# Designing an antibody Fv against a RelE/ParE family toxin

The site on this bacterial type II toxin, a member of the RelE/ParE family, poses a mixed chemical problem. It combines a short, largely hydrophobic strand with a helical face rich in arginine, lysine and glutamate. A binder has to cover the nonpolar groups, satisfy backbone amides and accommodate charges of both signs.

Target sequence: MTFRVLFTKKAREMLRSISDRRIRAQIIQRVEKLAEEPEKQGKPLGSELAGYRSIRAVGQRYRIIYRVDRDEVQVLIIAVGIRRDRHRRDVYRLAQRLIQMGLLPPQNGGGQL

Starting Fv: VH: QVQLVQSGGGVVQPGRSLKLSCLASGYILDLSYINWVKQRPGRGLEWIGRIYPQLEIIHYNQDFKDRFTISRDKSKNTLYLQMNSLRPEDTAVYYCARGYQPSLGDWGQGTLVTVSS VL: DIQMTQSPSTLSASVGDRVTITCKASENVDDYLSWYQQKPGKAPKLLIYGASKLATGVPSRFSGSGSGTDFTLTISSLQPDDFATYYCGQSKGDSSTFGQGTKVEVK

Predicted structure:
Amino acid sequence: MTFRVLFTKKAREMLRSISDRRIRAQIIQRVEKLAEEPEKQGKPLGSELAGYRSIRAVGQRYRIIYRVDRDEVQVLIIAVGIRRDRHRRDVYRLAQRLIQMGLLPPQNGGGQL
Amino acid sequence: QVQLVQSGGGVVQPGRSLKLSCLASGYILDLSYINWVKQRPGRGLEWIGRIYPQLEIIHYNQDFKDRFTISRDKSKNTLYLQMNSLRPEDTAVYYCARGYQPSLGDWGQGTLVTVSS
Amino acid sequence: DIQMTQSPSTLSASVGDRVTITCKASENVDDYLSWYQQKPGKAPKLLIYGASKLATGVPSRFSGSGSGTDFTLTISSLQPDDFATYYCGQSKGDSSTFGQGTKVEVK
């Protein structure tokens, strides 16, 4: 089963902010692999990010946070960035803020955050 | 079934321009890289460039970057290769092809371009 | 640019032979390596992607192996339909490069 891979508006902005074009290209290529068996890749996230998953890209430097929408047969990329402990621009904190602000498409099946 | 249908080739004089088209059917252009590939008669494959339409990101082979431009028309589900200042060595079949993932390897039928006096 | 070197350039073989074609990258391309088959007058056809994954509808006698810089396409038992030209291609990052091709011909 092949999943459609889509970026949210914010995920596109995050990706464009990465100035190194080779890094951007490698991130996109890692994302494209999520079209096949997206739930067998990466790890599930907990707490405020429950229902989302993460994968690593460009070695261990970058994280890609995504959701698998099974009913639509799609993968939604919600955040891209570097893991930065205790930093406002940490990719996990940015993803949490997007969820809290209601800036993500609703999940199929009605999960509440 | 994905199909890539190509058009726009022909015979042109050196120094002129051509615009090749690649129409995608049964497939939404925004979902993967689409590449342009050149093959001179009796020669191997040469990558020209690719576009990721969802993000509007384009990569070029440096050998073509100064004369060739990749673009798309979202409303027509069509990709273009604009070829300027054509030279005799640009005589080739030009393919559009869907990229690495997912497990698809769709190629257009190829478009012949002949550059001669 | 990443250079791709294929070996051999031409290979003579008989039906039933095990055929091995190699491809070497000038730098690490991870698993972003594909193999293509092309017959005269036709567009290339994808055989292998991700270095080792068989494309849909491709017979299981085709296999790919390797990672990083050294890659191999193997045809376990050559069939009449397999006489063709084969290309490797890398697509890592912001570039793509093909090998020069390997023509597999009747011995």

Numbering runs sequentially along each chain, with no antibody numbering scheme. All structures here are computed, and every outcome is a judgment of a modelled interface, with nothing measured.

In the starting model, heavy L31 and Q54 lie along the target's R4–F7 strand, while heavy Y33, Y52 and L55 gather around target I28. The light chain follows the helix, with salt bridges from light D94 to target R21, light D31 to target K33, and light K53 to target E36 just beyond it. Each step is compared with the parent, the best design up to that point.

## Step 1: heavy Y52V+Q101F

Heavy Y52V+Q101F leaves predicted affinity about level. In CDR-H2, the tyrosine rests against target F7, I28 and E32, whereas valine makes no lasting contact. In CDR-H3, phenylalanine settles against target K33, which the glutamine only grazes. Heavy L31 also gains contact with target V5 and F7. Gains and losses may cancel, and the parent stays.

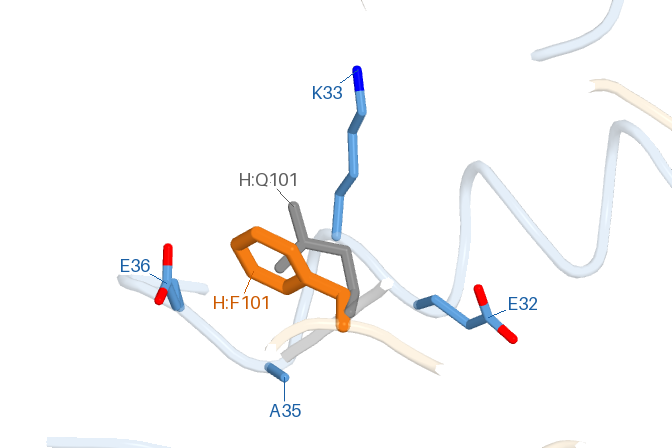
Heavy Q101F near target E32, K33, A35 and E36, with the old side chain in gray, the new one in orange and target residues in blue. Here and below, any dashes link polar atoms that lie close in one sampled model; the description keeps to bonds found in a majority of the models.

## Step 2: heavy Y33E

Heavy Y33E is predicted to impair binding severely. This CDR-H1 tyrosine lies against target I28 and E32. The glutamate instead forms a salt bridge with target R21, with the Fv in a different pose. A plausible reading is that a carboxylate is unwelcome beside target E32, and that a new ion pair elsewhere cannot make up for the original fit. The change is dropped.

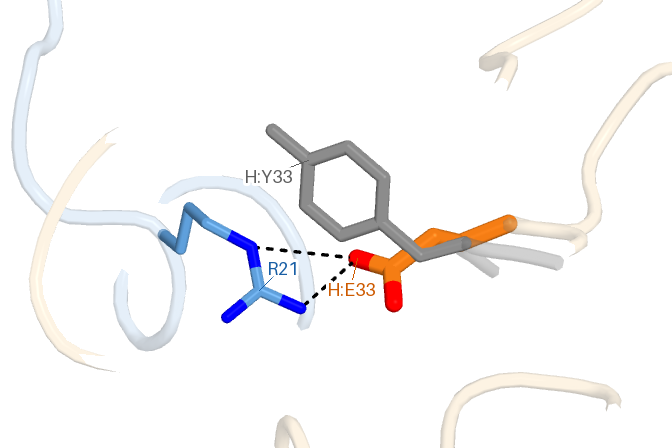
Heavy Y33E and target R21, with the old binder laid onto the new pose.

## Step 3: heavy Y33D + light Y32P

With heavy Y33D and light Y32P, the Fv is far less likely to bind, by the model. No reliable pose emerges. Aspartate again puts an acid at the position facing target E32. Proline removes the CDR-L1 ring that covers target Q29 and K33, and it constrains the loop backbone. Either could be responsible, and neither is kept.

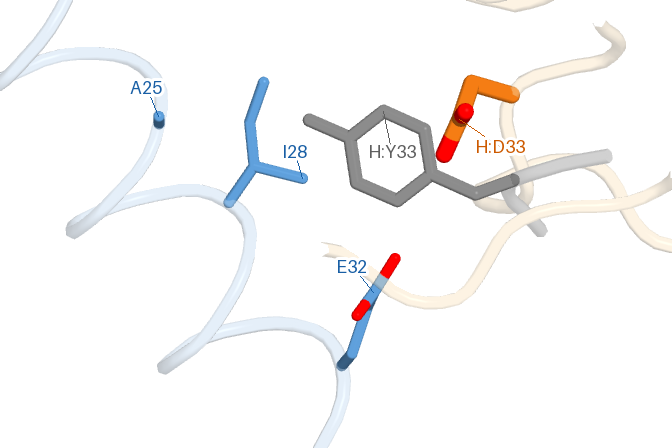
Heavy Y33D with target A25, I28 and E32.

## Step 4: heavy P102V + light G93F

Heavy P102V with light G93F is predicted to boost binding. In CDR-H3, the proline touches target A35, while valine lies against target Q29 and E32 and makes a backbone hydrogen bond to E32. Unlike proline, valine has an amide hydrogen to donate.

In CDR-L3, phenylalanine keeps the glycine's backbone bond to target Q29 and adds contact with target R22 and Q26, whose methylene groups suit a ring. Heavy L31 also gains a backbone-to-backbone bond with target V5. This step cannot apportion the credit, and both changes enter the parent.

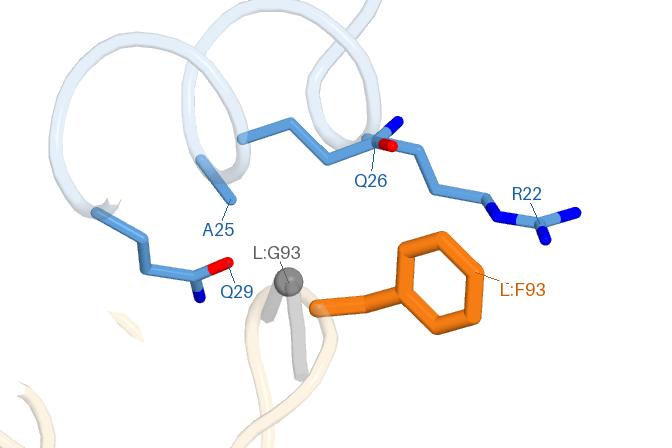
Light G93F with target R22, A25, Q26 and Q29.

## Step 5: heavy L29P+L31E + light D94K

The combination of heavy L29P+L31E and light D94K sharply diminishes predicted binding. The model cannot place the Fv with confidence. In the parent, heavy L31 sits among target V5, F7, V31 and E32, a mostly nonpolar patch with an acidic rim that seems ill suited to glutamate. Light D94K turns the partner of target R21 into a like charge. Heavy L29 only brushes target L6, but proline could distort its loop. With several possible causes, the whole set is discarded.

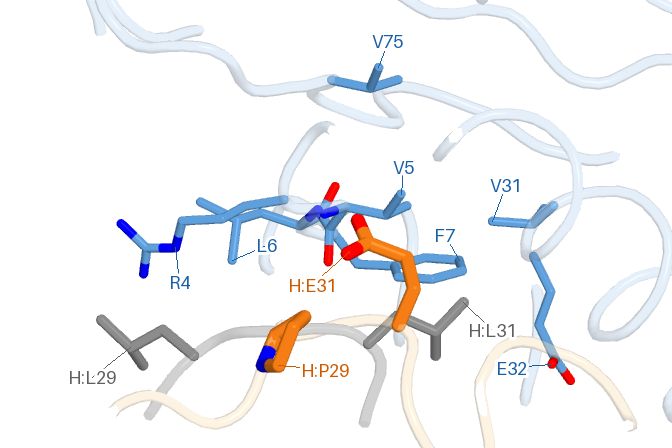
Heavy L31E and L29P near target R4–F7, V31 and E32, with the variant laid onto the earlier design's pose.

## Step 6: heavy V102K + light F93H

Heavy V102K with light F93H underperforms in silico. Lysine keeps neither the valine's contact with target Q29 and E32 nor its backbone bond, and it forms no stable salt bridge despite the nearby acid. Histidine only skims target R22, A25 and Q29. Heavy Y33 loses its hold on target E32 as well. The more polar pair appears to loosen the fit along the helix, so the parent stands.

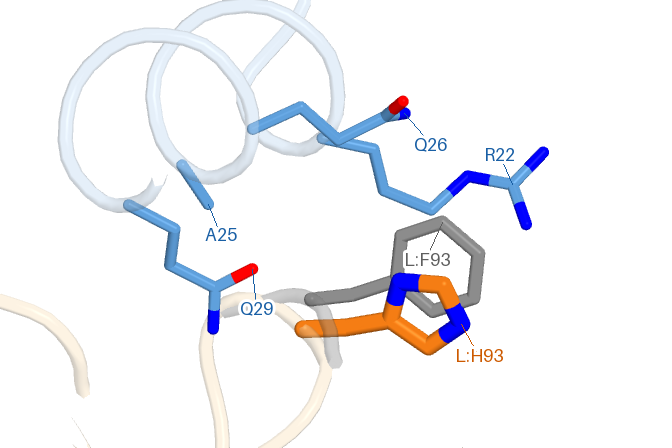
Light F93H with target R22, A25, Q26 and Q29.

## Step 7: heavy I28T+L29Y+L31I

Heavy I28T+L29Y+L31I is predicted to improve binding. All three lie in CDR-H1. Threonine reaches target R4, where the isoleucine has no consistent partner. Tyrosine turns a glancing contact with target L6 into a firm one and also meets target Q112 near the C-terminus. Heavy I31 preserves the leucine's nonpolar contacts and its backbone bond to target V5.

Hydrogen bonds around target E32 and E36 rearrange, with more lost than gained. Fuller coverage of the strand is therefore a likely source of the benefit, though no change is isolated. The three are carried forward together.

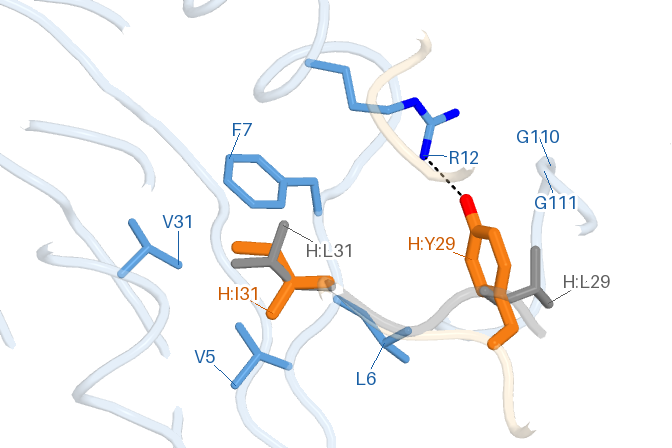
Heavy L31I and L29Y with target V5, L6, F7, R12 and V31.

## Step 8: light E27S

Light E27S makes little difference to predicted affinity. In this parent, the CDR-L1 glutamate is only marginally in touch with target R22, and serine does not engage the target. Light F93 also slips off R22 without evident cost, which suggests that this arginine is peripheral. The parent keeps its glutamate.

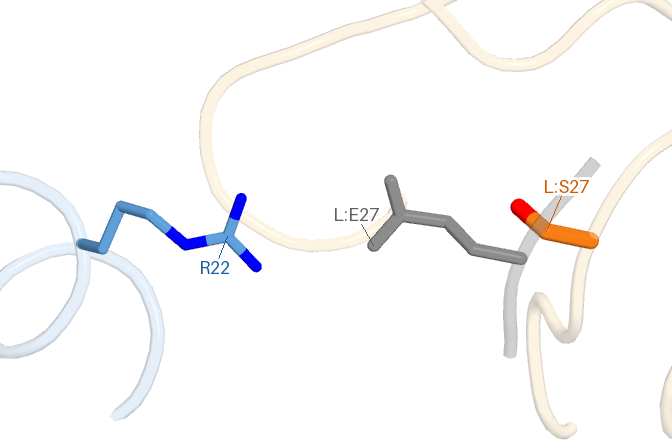
Light E27S and target R22.

## Step 9: heavy P53W

With heavy P53W, predicted affinity falls. Neither residue makes a sustained contact with the target, so the contacts do not explain the result. Proline may help shape CDR-H2 for its neighbors, or tryptophan may be too bulky here. The proline stays.

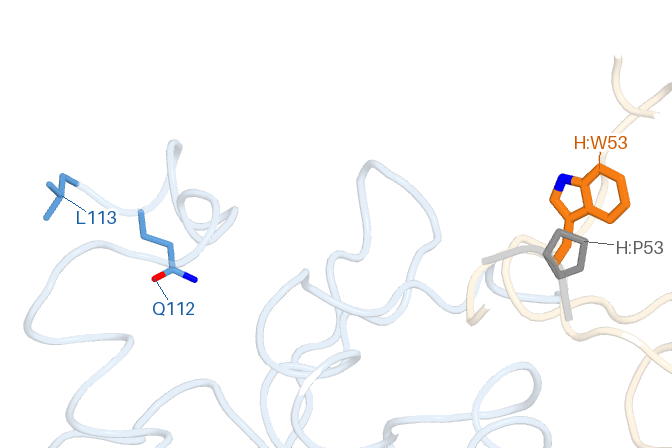
Heavy P53W with target Q112 and L113.

## Step 10: heavy Q54E+I57L

Heavy Q54E+I57L is predicted to diminish binding. The glutamine lies on target L6 and F7 and hydrogen-bonds to the backbone of V5 and F7. Glutamate gives all this up for a faint contact with target R12. Although similar in shape, a carboxylate cannot donate a hydrogen bond as an amide can.

Heavy L57 touches target R24 just as the isoleucine does. Position 54 is thus the likelier cause, although the salt bridge from light K53 to target E36 is also lost. Neither change is adopted.

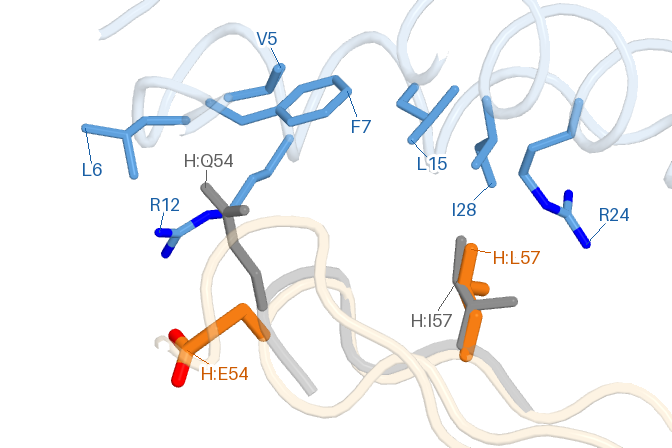
Heavy I57L and Q54E with target V5, L6, F7, R12 and R24.

## Step 11: light F93G

Light F93G, a return to the starting residue, performs on a par with the parent in silico. Contact with target R22 and Q26 disappears, but the backbone bond to target Q29 survives. The ring evidently adds little in this background. That hints that heavy position 102 mattered more in steps 4 and 6, though the parent has changed since then. Light F93 remains.

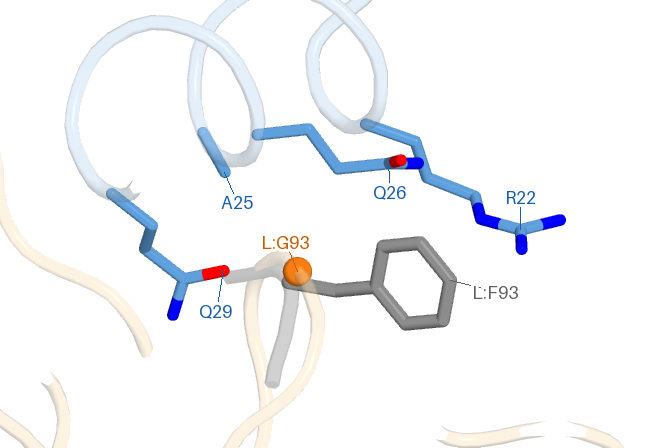
Light F93G with target R22, A25, Q26 and Q29.

## Step 12: light K92Y

After light K92Y, the Fv is about as likely to bind, by the model. Both side chains merely graze target Q29, so this CDR-L3 position seems to have little use for either charge or aromatic surface. Elsewhere, heavy I57 and H59 gain contact with target I28 and A25, and heavy K65 no longer sits close to the like charge of target R21. These shifts bring no clear benefit, and the parent is retained.

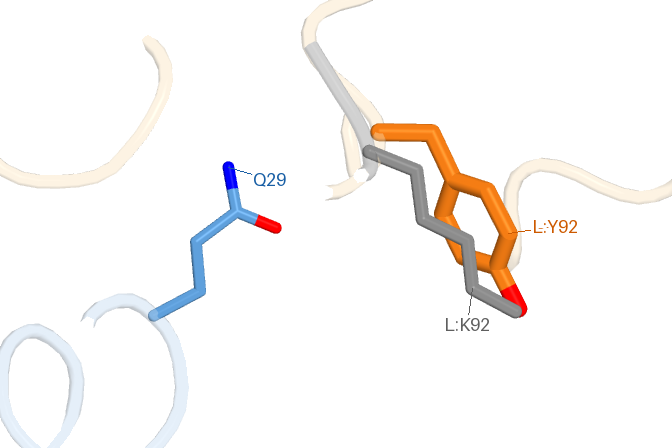
Light K92Y and target Q29.

## Step 13: heavy I31L+Y100W

Predicted binding holds roughly steady with heavy I31L+Y100W. Leucine covers the same target residues as isoleucine, V5, F7, V31 and E32, although the backbone bond to V5 drops out. In CDR-H3, tryptophan keeps the tyrosine's contact with target T2 but loses A35, and heavy Q101 loosens from target E32 and E36. Swapping similar side chains appears tolerable here, but the pair is not carried forward.

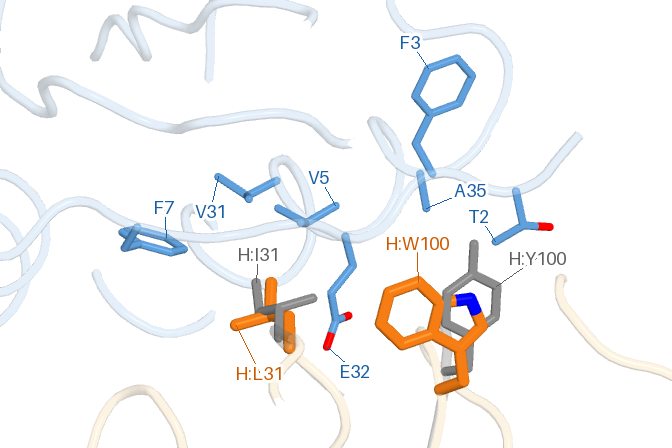
Heavy I31L and Y100W with target T2, V5, F7, V31, E32 and A35.

## Step 14: light F93M+D94R

Light F93M+D94R causes a steep fall in predicted affinity. Methionine reproduces the phenylalanine's contacts, and step 11 indicates that even glycine is tolerated there. Suspicion therefore falls on light R94, which lies against target R21 and A25 but replaces a salt bridge with a meeting of positive charges. Heavy Y29 also loses target L6. The result agrees with step 5, which likewise reverses the charge at light 94, and the parent is unchanged.

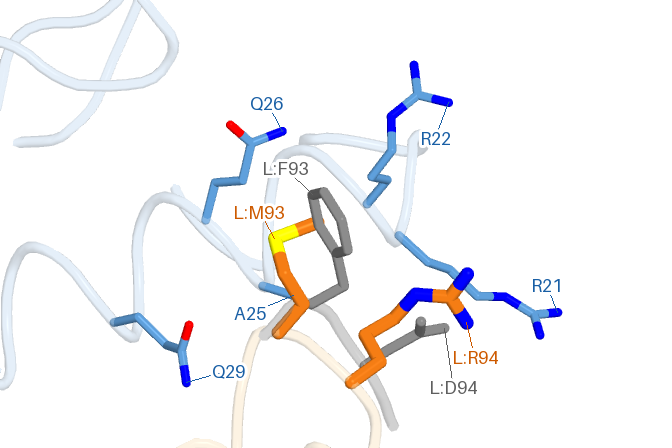
Light F93M and D94R with target R21, R22, A25, Q26 and Q29.

## Step 15: heavy Y33S

Heavy Y33S outperforms the parent in silico. The tyrosine leans on target E32, whereas serine has no persistent target contact. The gains appear in CDR-H3: heavy Y100 bonds to the backbone of target V5, heavy Q101 meets target A35, and heavy V102 lies against target E32.

Removing the ring may give that loop room to settle. It also suggests that steps 2 and 3 suffer from the added negative charge more than from the missing tyrosine. This variant becomes the parent.

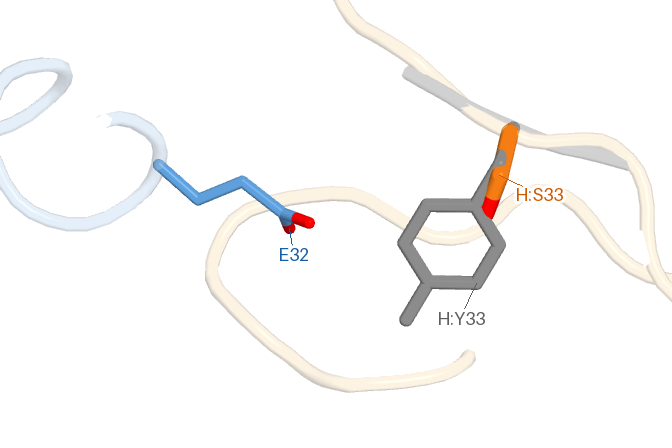
Heavy Y33S and target E32.

## Step 16: heavy I31L+V102P + light Y32D

Heavy I31L+V102P with light Y32D has no clear effect on predicted binding. Leucine retains the isoleucine's contacts, this time including the backbone bond. Proline still touches target Q29 and E32 but loses the backbone bond to E32, and heavy Y100 and Q101 give up hydrogen bonds too.

Light D32 trades the tyrosine's contact with target Q29 and K33 for a salt bridge to K33, which may offset those losses. The valine is evidently not indispensable in this combination. The parent stays.

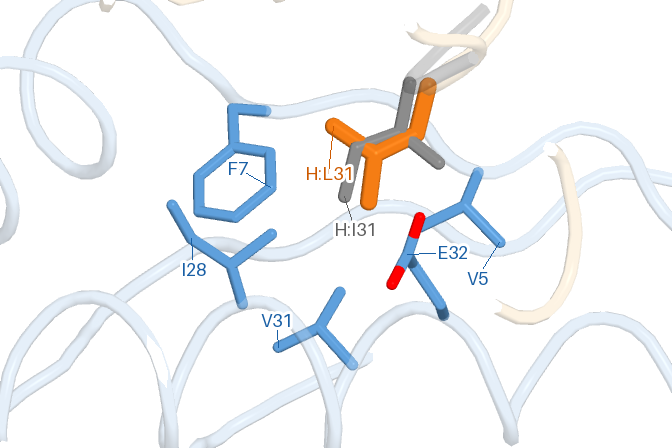
Heavy I31L with target V5, F7, I28, V31 and E32.

## Step 17: heavy Q54L+V102P + light K92P

Heavy Q54L+V102P with light K92P is predicted to impair binding. Leucine touches target L6 and R12, but it leaves F7 and cannot make the glutamine's bond to that residue's backbone. Heavy P102 again lacks the bond to target E32, and light P92, like the lysine, has only fleeting contact with the helix.

Heavy V102P also appears in the neutral step 16, while both replacements of heavy Q54 accompany a decline. Loss of the amide is therefore a reasonable suspect, though the prolines may contribute. The set is not kept.

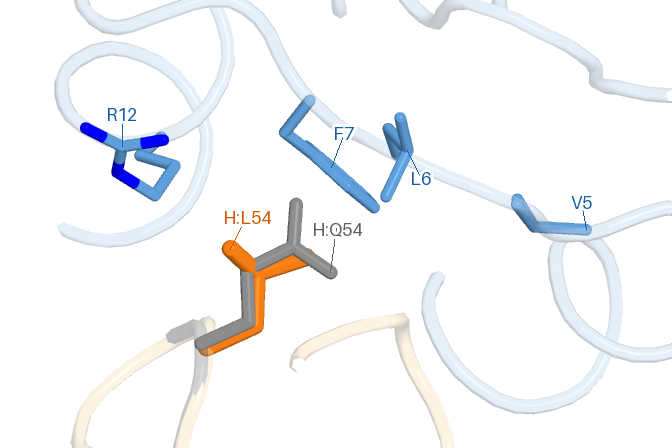
Heavy Q54L with target V5, L6, F7 and R12.

## What the target wants from a binder

The best design is the one from step 15, carrying heavy I28T+L29Y+L31I+Y33S+P102V and light G93F. Its modelled interface is confident, and its predicted binding is far better than that of the starting Fv.

Final Fv: VH: QVQLVQSGGGVVQPGRSLKLSCLASGYTYDISSINWVKQRPGRGLEWIGRIYPQLEIIHYNQDFKDRFTISRDKSKNTLYLQMNSLRPEDTAVYYCARGYQVSLGDWGQGTLVTVSS VL: DIQMTQSPSTLSASVGDRVTITCKASENVDDYLSWYQQKPGKAPKLLIYGASKLATGVPSRFSGSGSGTDFTLTISSLQPDDFATYYCGQSKFDSSTFGQGTKVEVK

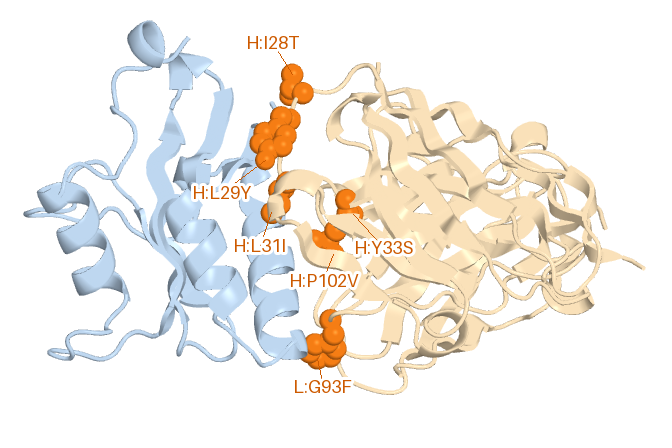
The final complex, with the target in pale blue, the binder in pale orange and side chains that differ from the start as orange spheres.

Along the target strand, the predictions favor nonpolar coverage together with hydrogen bonds to the backbone. Heavy 31 suits isoleucine or leucine against target V5, F7 and V31, with heavy T28 and Y29 covering target R4 and L6. Heavy 54 appears to need its glutamine amide, and heavy P53 is best left in place.

Near target E32, they favor a small neutral residue at heavy 33 and a compact nonpolar one at heavy 102. On the light chain, they favor an acid at 94 facing target R21 and a partner for target K33, which can be tyrosine or, in the combination tried, aspartate at 32. Light 27, 92 and 93 appear more permissive.

The changes to avoid, by these predictions, are an acid at heavy 33, a base at light 94 and replacement of heavy Q54, with weaker evidence against charge at heavy 31 or 102. Only heavy 33 among these is tested alone, so the rest remain inferences from combined changes.